# Shaping a minibinder against a FeoA-like domain

A proline sits in a loop at one side of this binding site, near an exposed strand and a partly hydrophobic patch between helices. The target is a ferrous iron transporter FeoA-like domain-containing protein from Bacillota, and the sequence may cover just one domain.

Target sequence: MIKEVKLDEVEIKSKVKVLGIAKESKVRRKIMDMGIVRGTEIYIEGKAPMGDPIALRLRGYSLSLRKSEARDIMVELI

Starting minibinder, 69 residues: SISGLPVAFLTITAADIRRYLRQLRALIAGGRASENDLFHLAIYARHPEVDRALRREIERVQREVRRRL

Structure prediction before any mutation:
Amino acid sequence: MIKEVKLDEVEIKSKVKVLGIAKESKVRRKIMDMGIVRGTEIYIEGKAPMGDPIALRLRGYSLSLRKSEARDIMVELI
Amino acid sequence: SISGLPVAFLTITAADIRRYLRQLRALIAGGRASENDLFHLAIYARHPEVDRALRREIERVQREVRRRL
């Protein structure tokens, strides 16, 4: 059974694989344009206690998201 | 370290950074600063909307956090 969690719930220094992006997300297209799609591997570089920002390491760059944007990304720990 | 790789922001603005600084300064006053705060301050300092005044404010807060660690 795959343990699906929202990206904003993942602890820092964890590696995850993207399962999908919430269909109702207002930033779905923008997230996909940054290369975040099913199967993308992400490393959680840092996470502010207040929820903004969450810093992600993708292949070749770091991306900072609001907590609300990260909440739209469903992932599994790997 | 994040040096050497690009940093991108999806929808975060200078206003969000100012709000974060206010929140962080309150946490520092309550004794709740961490190394993670230094990391996020360094990320925000690279935001394209950060002007000279905001950069100085970020640097001031960075120094304050370092003193508390």
């Amino acid at each position: 059974m795959i343990k699906e969690v929202k990206l904003d719930e993942v602890e820092i220094k964890s590696k995850v694989k993207v399962l999908g992006i919430a269909k109702e997300s207002k930033v779905r297209r923008k997230i996909m344009d940054m290369g975040i799609v099913r199967g993308t591997e992400i490393y959680i570089e840092g996470k502010a206690p207040m929820g903004d920002p969450i810093a992600l390491r993708l292949r070749g760059y770091s991306l900072s998201l609001r907590k609300s944007e990260a909440r739209d990304i469903m992932v599994e720990l790997i | 370290s994040i040096s050497g790789l690009p940093v991108a922001f999806l929808t975060i603005t200078a206003a969000d950074i100012r709000r974060y600084l206010r929140q962080l300064r309150a946490l520092i006053a309550g004794g709740r600063a961490s190394e993670n705060d230094l990391f996020h301050l360094a990320i925000y300092a690279r935001h394209p909307e950060v002007d000279r005044a905001l950069r100085r404010e970020i640097e001031r807060v960075q120094r304050e956090v370092r003193r508390r660690l």

All structures here are computed, so every effect on binding is a prediction and not a measurement.

At the start, binder Pro6, Ala8 and Leu10 form backbone hydrogen bonds with the target strand carrying Ser62 and Ser64. The binder's first helix reaches target Arg66 and Ala48, while its second lies against Glu45 through Ala48, Pro53 and Ala55. Each mutant is made from and compared with the working design, meaning the best design so far.

## 1. L5D, I12D and Q23F

In the binder's loops, Leu5 rests on target Arg57, and Ile12 on Ser64 and Leu65. Binder Gln23, in the first helix, grazes target Met50. Predicted binding is reduced, and no reliable pose emerges. Burying a carboxylate at position 12 is one plausible cause, though the mutations are not tested separately.

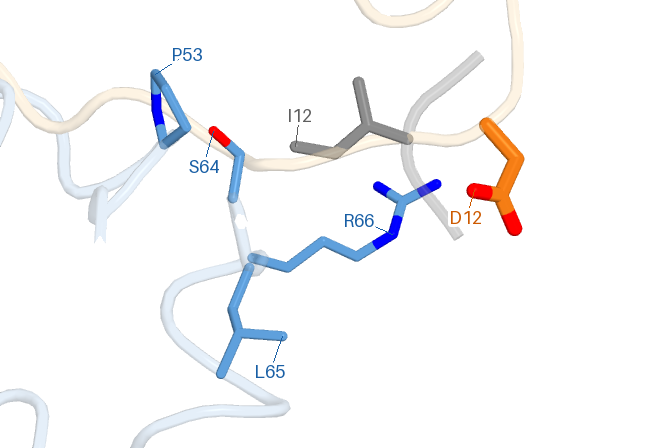
I12D overlaid on the earlier pose near target Ser64 and Leu65, with the old side chain gray, the new one orange and target residues blue. Dashes in these pictures mark polar contacts in a single prediction; the discussion ignores those that don't recur across predictions.

## 2. Y20W

Tyr20, on the binder's first helix, lies against target Ala48. With tryptophan there, the modelled interaction gets much stronger. Trp20 contacts target Asp52 and Pro53 and hydrogen-bonds to the Asp52 backbone, while binder Leu10 gains contact with target Ile31. The broad indole probably covers the proline loop better than tyrosine can. This mutant becomes the working design.

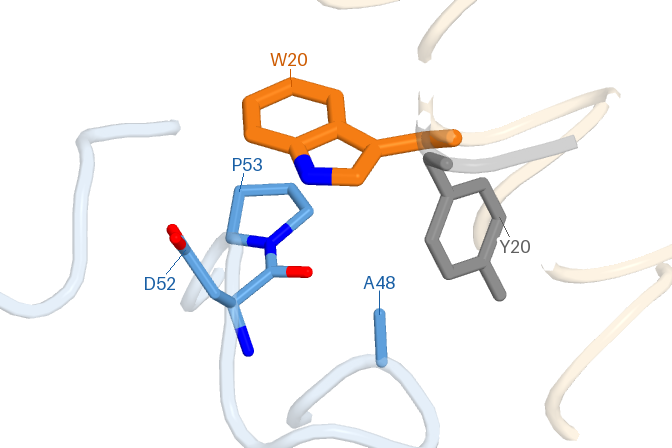
Y20W with target Ala48, Asp52 and Pro53.

## 3. I2V, D16L and L27F

Binder Ile2, in the opening loop, brushes target Glu45. On the first helix, Asp16 forms a salt bridge with target Arg66, and Leu27 meets target Pro49. Predicted binding is sharply reduced, leaving the binder's placement uncertain. Leucine cannot keep the salt bridge, which may account for part of the loss.

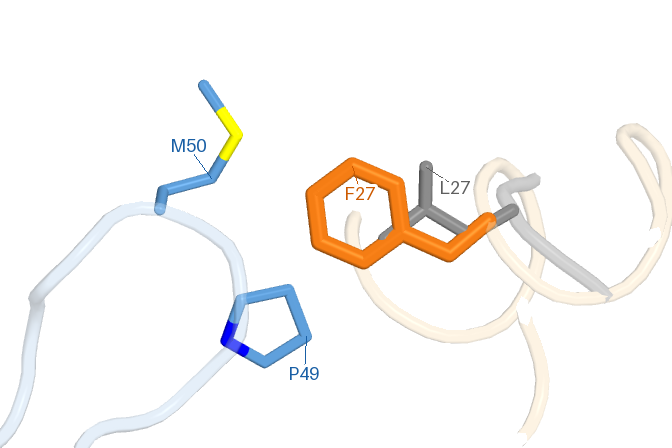
L27F superimposed on the earlier pose beside target Pro49 and Met50.

## 4. L5Y

The binder's loop residue Leu5 touches target Arg57 and Gly60. Tyrosine leaves predicted binding essentially unchanged. It adds a hydrogen bond to Arg57 and contact with target Tyr61, but these may only repay the cost of displacing water. Leu5 stays.

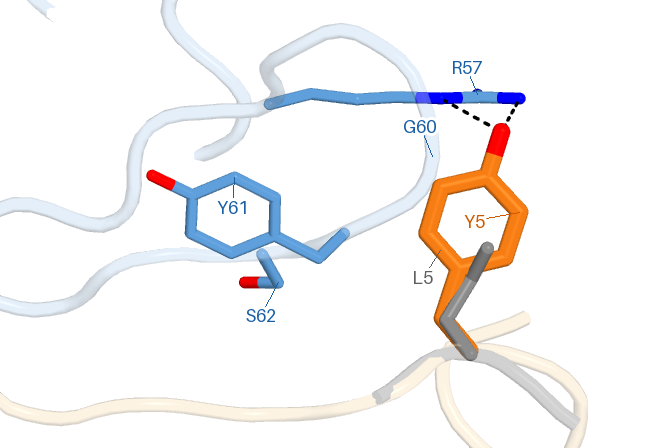
L5Y among target Arg57, Gly60 and Tyr61.

## 5. W20N

Binder Trp20 covers target Asp52 and Pro53 and bonds to the Asp52 backbone. The modelled interaction becomes far weaker with asparagine. Asn20 hardly reaches either residue, suggesting that a small hydrogen-bonding group cannot stand in for a large ring surface.

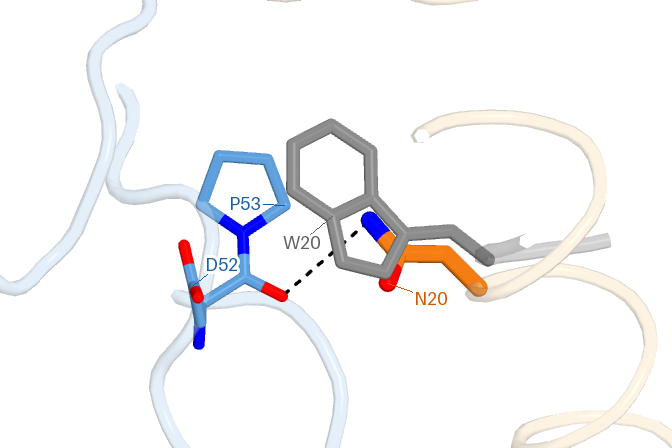
W20N facing target Asp52 and Pro53.

## 6. A8R, T11S and H40W

Binder Ala8 pairs with the target strand and touches its Tyr61. In the following loop, Thr11 contacts target Lys30 and hydrogen-bonds to Arg66 and Glu69. His40, on the binder's second helix, bonds to the backbone of target Lys47 and Ala48. Predicted binding is improved, and all three mutations enter the working design.

Arg8 keeps alanine's contacts, while Ser11 hydrogen-bonds to Lys30 and Glu69 and retains a backbone bond to Arg66. Trp40 keeps the Lys47 bond and spreads across target Gly46 to Ala48 and Pro53 to Ala55. That wider coverage may help, but no mutation can be credited alone. The gain comes even though binder Trp20 loses its hydrogen bond and binder Tyr44 eases away from Pro53.

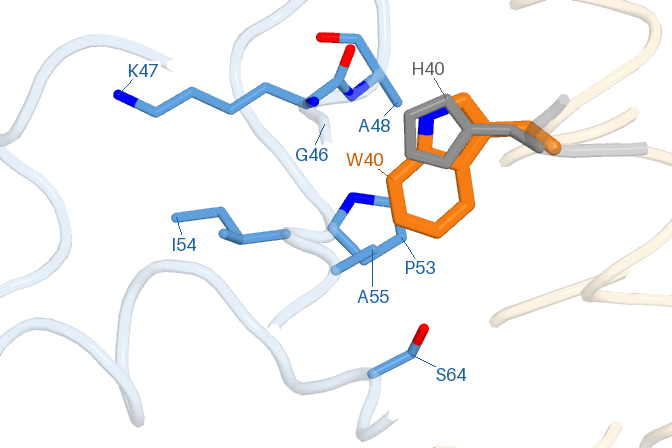
H40W with target Gly46 to Ala48 and Pro53 to Ala55.

## 7. T13D, W20F and W40V

The binder's loop residue Thr13 skims target Arg66, while its Trp20 and Trp40 both lean on target Pro53 and nearby residues. This mutant shows greatly reduced predicted binding. Phe20 shifts to target Ala48 and Pro49, and Val40 scarcely reaches the target. A new salt bridge from Asp13 to Arg66 apparently cannot offset the lost tryptophan packing.

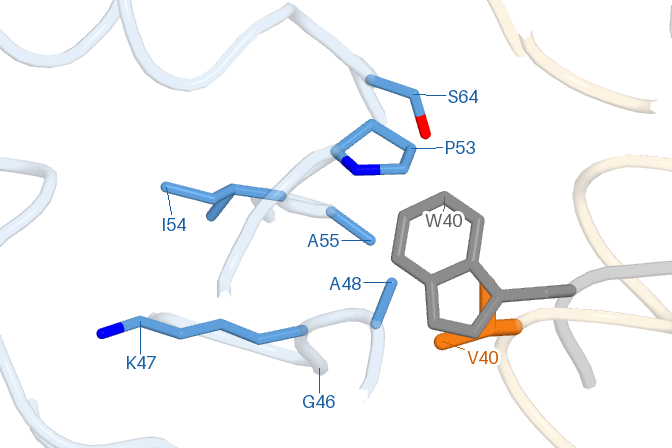
W40V near target Lys47, Ala48 and Pro53.

## 8. L5Y, L24F and H47N

Binder Leu5 contacts target Arg57, whereas binder Leu24 (first helix) and His47 (a loop) have no lasting target contact. The modelled interaction gets weaker. Tyr5 hydrogen-bonds to Arg57, Phe24 reaches target Pro49, and Asn47 stays off the interface. These contacts do not explain the decline.

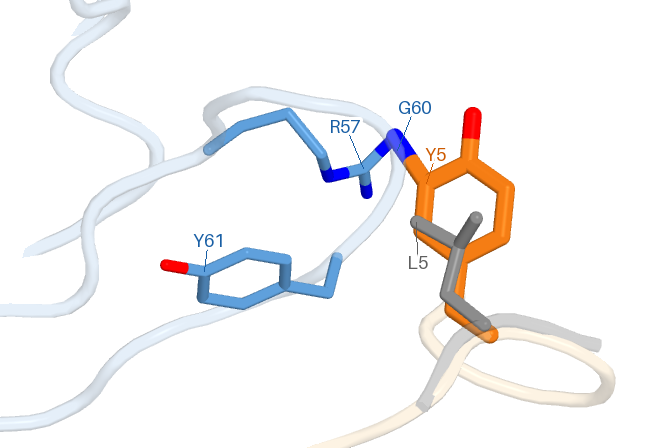
L5Y beside target Arg57, Gly60 and Tyr61.

## 9. L5Y, F39W and Y44F

Binder Leu5 sits against target Arg57. On the second helix, Phe39 covers target Glu45 and Ala55, and Tyr44 lightly touches target Ala48 and Pro53. Predicted binding stays about the same. Tyr5 hydrogen-bonds to Glu45, Trp39 adds target Gly46, and Phe44 settles on Pro53. The effects may be small or may cancel, and none of the mutations is kept.

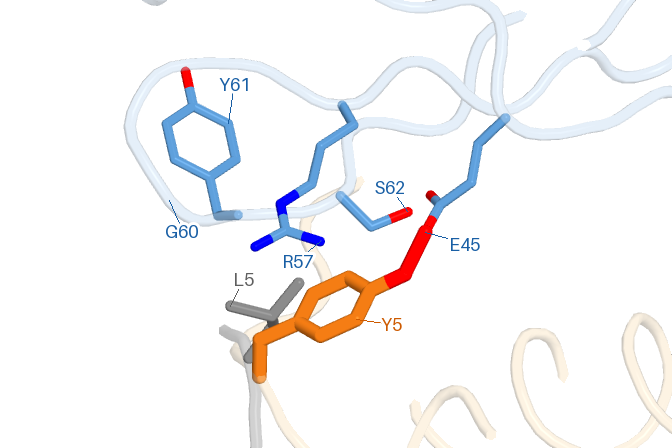
L5Y with target Glu45, Arg57, Tyr61 and Ser62.

## 10. V7I, F39W and I43V

Val7, on the binder's strand, grazes target Ser62. On the second helix, Phe39 rests on target Glu45 and Ala55, and Ile43 just reaches Ala55 and Ser64. The modelled interaction holds roughly steady, so the working design stands. Trp39 has the same partners as phenylalanine, and Ile7 and Val43 remain marginal, which probably explains the tolerance.

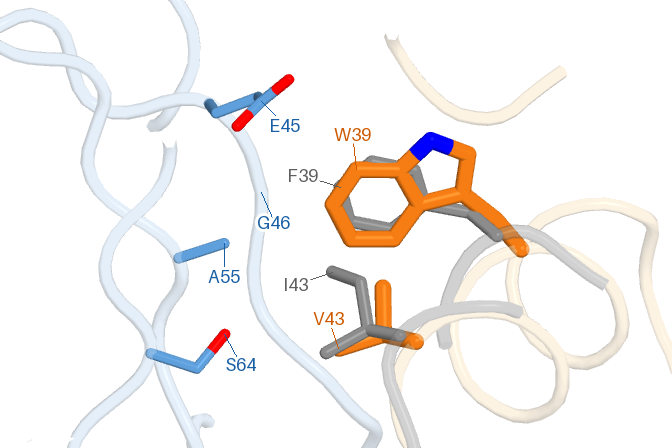
F39W and I43V near target Glu45, Ala55 and Ser64.

## 11. I2K, F9L and D16K

Binder Ile2 brushes target Glu45 and Ser62, the strand residue Phe9 lies on target Ser64, and Asp16 pairs with target Arg66. Predicted binding falls steeply, with no dependable pose. Lys16 would put a positive charge near Arg66, and Leu9 offers less surface than the ring, so either could contribute.

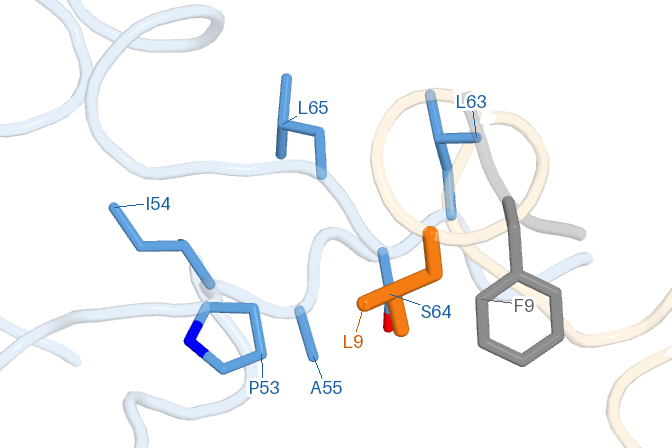
F9L placed on the earlier pose near target Pro53, Ala55 and Ser64.

## 12. S1Y, L10W and W20K

The binder's terminal Ser1 skims target Glu45 and Arg57. Its Leu10 nestles among target Val27, Lys30, Ile31, Leu65 and Glu69, and its Trp20 covers Asp52 and Pro53. The result is a much weaker modelled interaction and no trustworthy placement. Tryptophan may overfill the leucine's pocket, although losing Trp20 could be damaging enough by itself.

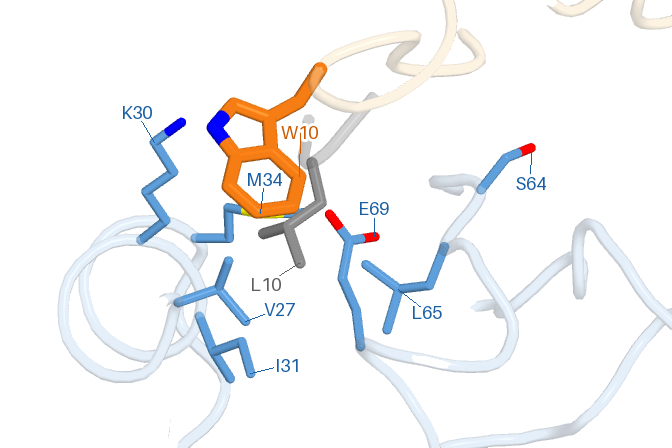
L10W among target Val27, Lys30, Ile31 and Leu65.

## 13. S11G

Binder Ser11 hydrogen-bonds to target Lys30, Glu69 and, through a backbone bond, Arg66. Removing its side chain reduces predicted binding. Gly11 keeps only faint contact with Arg66 and Glu69, and neighbouring Leu10 loses target Val27. Serine likely both supplies polar bonds and steadies the loop.

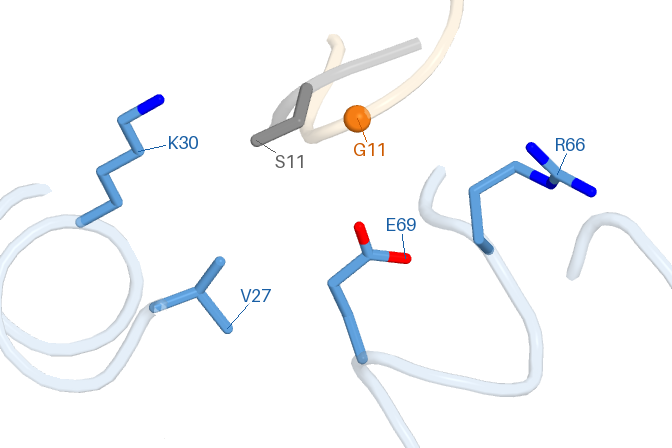
S11G with target Lys30, Arg66 and Glu69.

## 14. S1N, I2L and W20F

Binder Ser1 and Ile2 make glancing contacts around target Glu45, while Trp20 lies over target Asp52 and Pro53. The modelled interaction weakens. Asn1 and Leu2 contribute little contact, and Phe20 only brushes target Ala48 and Pro49. The smaller ring is the likeliest cause, in keeping with the other substitutions at position 20.

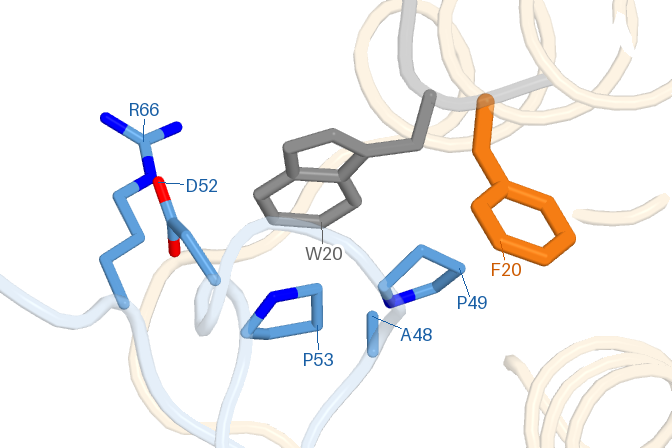
W20F beside target Ala48, Pro49, Asp52 and Pro53.

## 15. L24F

Leu24, on the binder's first helix, has no persistent partner on the target. Predicted binding is reduced with phenylalanine, even though the ring gains contact with target Pro49. The contacts offer no explanation, but the added bulk might disturb how the helix sits, here and in mutant 8.

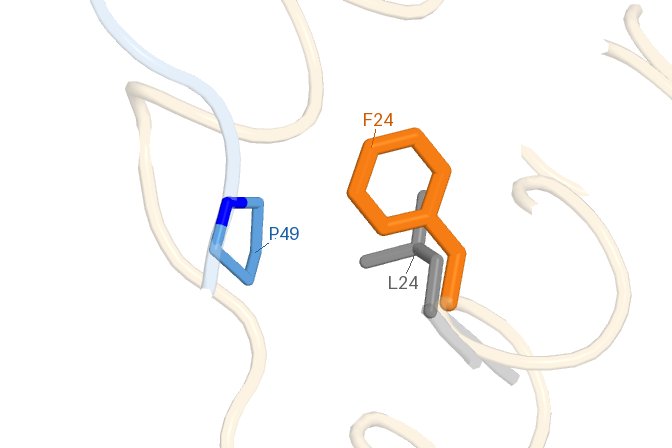
L24F next to target Pro49.

## 16. I2S, T13W and W40S

In the binder's loops, Ile2 grazes target Glu45 and Ser62, and Thr13 grazes Arg66. Binder Trp40 spans the target surface around Lys47 and Pro53. Predicted binding is greatly reduced, and the complex has no well-defined pose. Serine probably leaves that surface uncovered, as valine does, although the other mutations may share the blame.

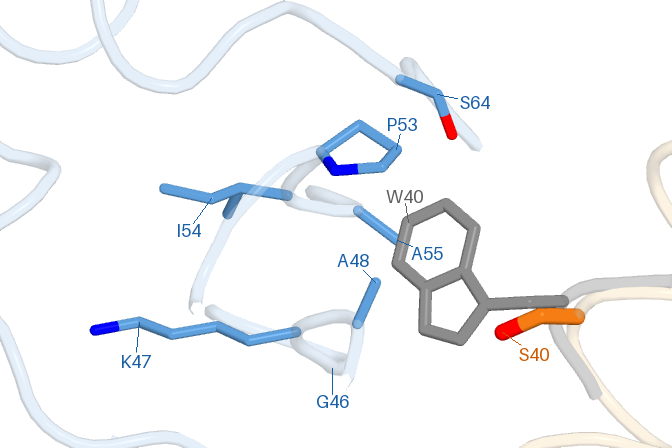
W40S mapped onto the earlier pose near target Lys47, Ala48 and Pro53.

## 17. L5Y, R8K and S11G

Binder Leu5 touches target Arg57, Arg8 pairs with the target strand beside Tyr61, and Ser11 bonds to target Lys30, Arg66 and Glu69. The modelled interaction gets far weaker. Tyr5 adds hydrogen bonds to the backbone of target Leu58 and Tyr61, and Lys8 preserves the strand pairing, but Gly11 loses serine's bonds. The drop exceeds that from S11G alone, for reasons the contacts leave unclear.

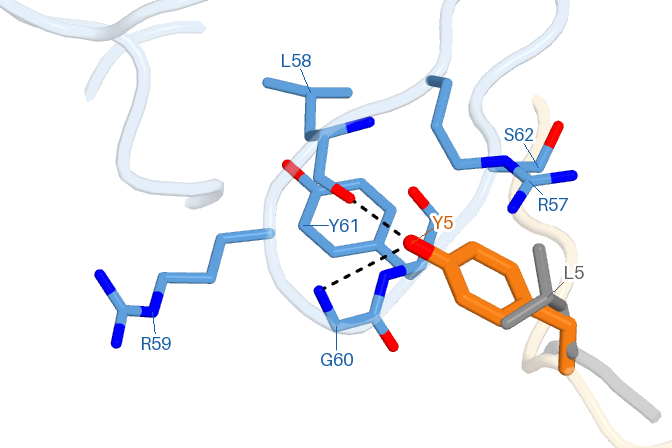
L5Y alongside target Arg57, Leu58 and Tyr61.

## The resulting design

The best design is mutant 6, which carries A8R, T11S, Y20W and H40W. Its predicted binding is greatly improved over the start, and its interface is modelled with confidence.

Final sequence: SISGLPVRFLSITAADIRRWLRQLRALIAGGRASENDLFWLAIYARHPEVDRALRREIERVQREVRRRL

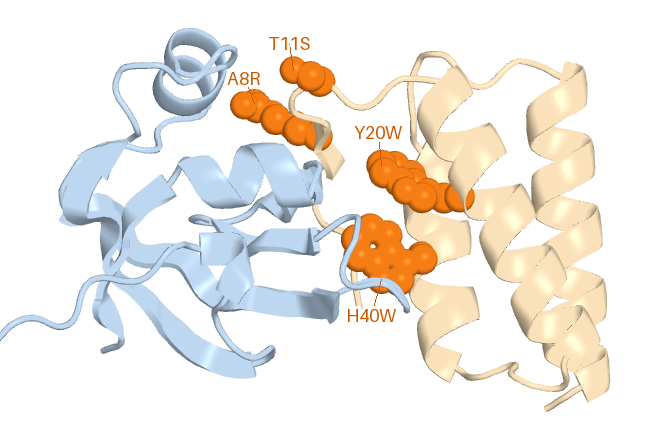
The whole complex, with the target pale blue, the binder pale orange and the side chains changed by A8R, T11S, Y20W and H40W as orange spheres.

## What this target wants

The predictions favor large aromatic side chains around target Pro53. Tryptophan at binder position 20 has the clearest support, from single mutations. Tryptophan at 40 also appears favored, though it is only tested alongside other changes.

Along the target strand, the favored designs keep backbone pairing from binder positions 6, 8 and 10 to target Ser62 and Ser64. They also hold hydrophobic residues at 9, 10 and 12, a small hydroxyl side chain at 11, an aspartate at 16 facing target Arg66, and an aromatic ring at 39. Of these, only position 11 is tested alone.

The predictions argue against shrinking either tryptophan, placing glycine at 11 or putting phenylalanine at 24. With less certainty, they disfavor charge at 12, extra bulk at 10 and loss of the acid at 16. Tyrosine at 5 and tryptophan at 39 bring no evident predicted gain, so added contacts alone are a poor reason to keep a mutation.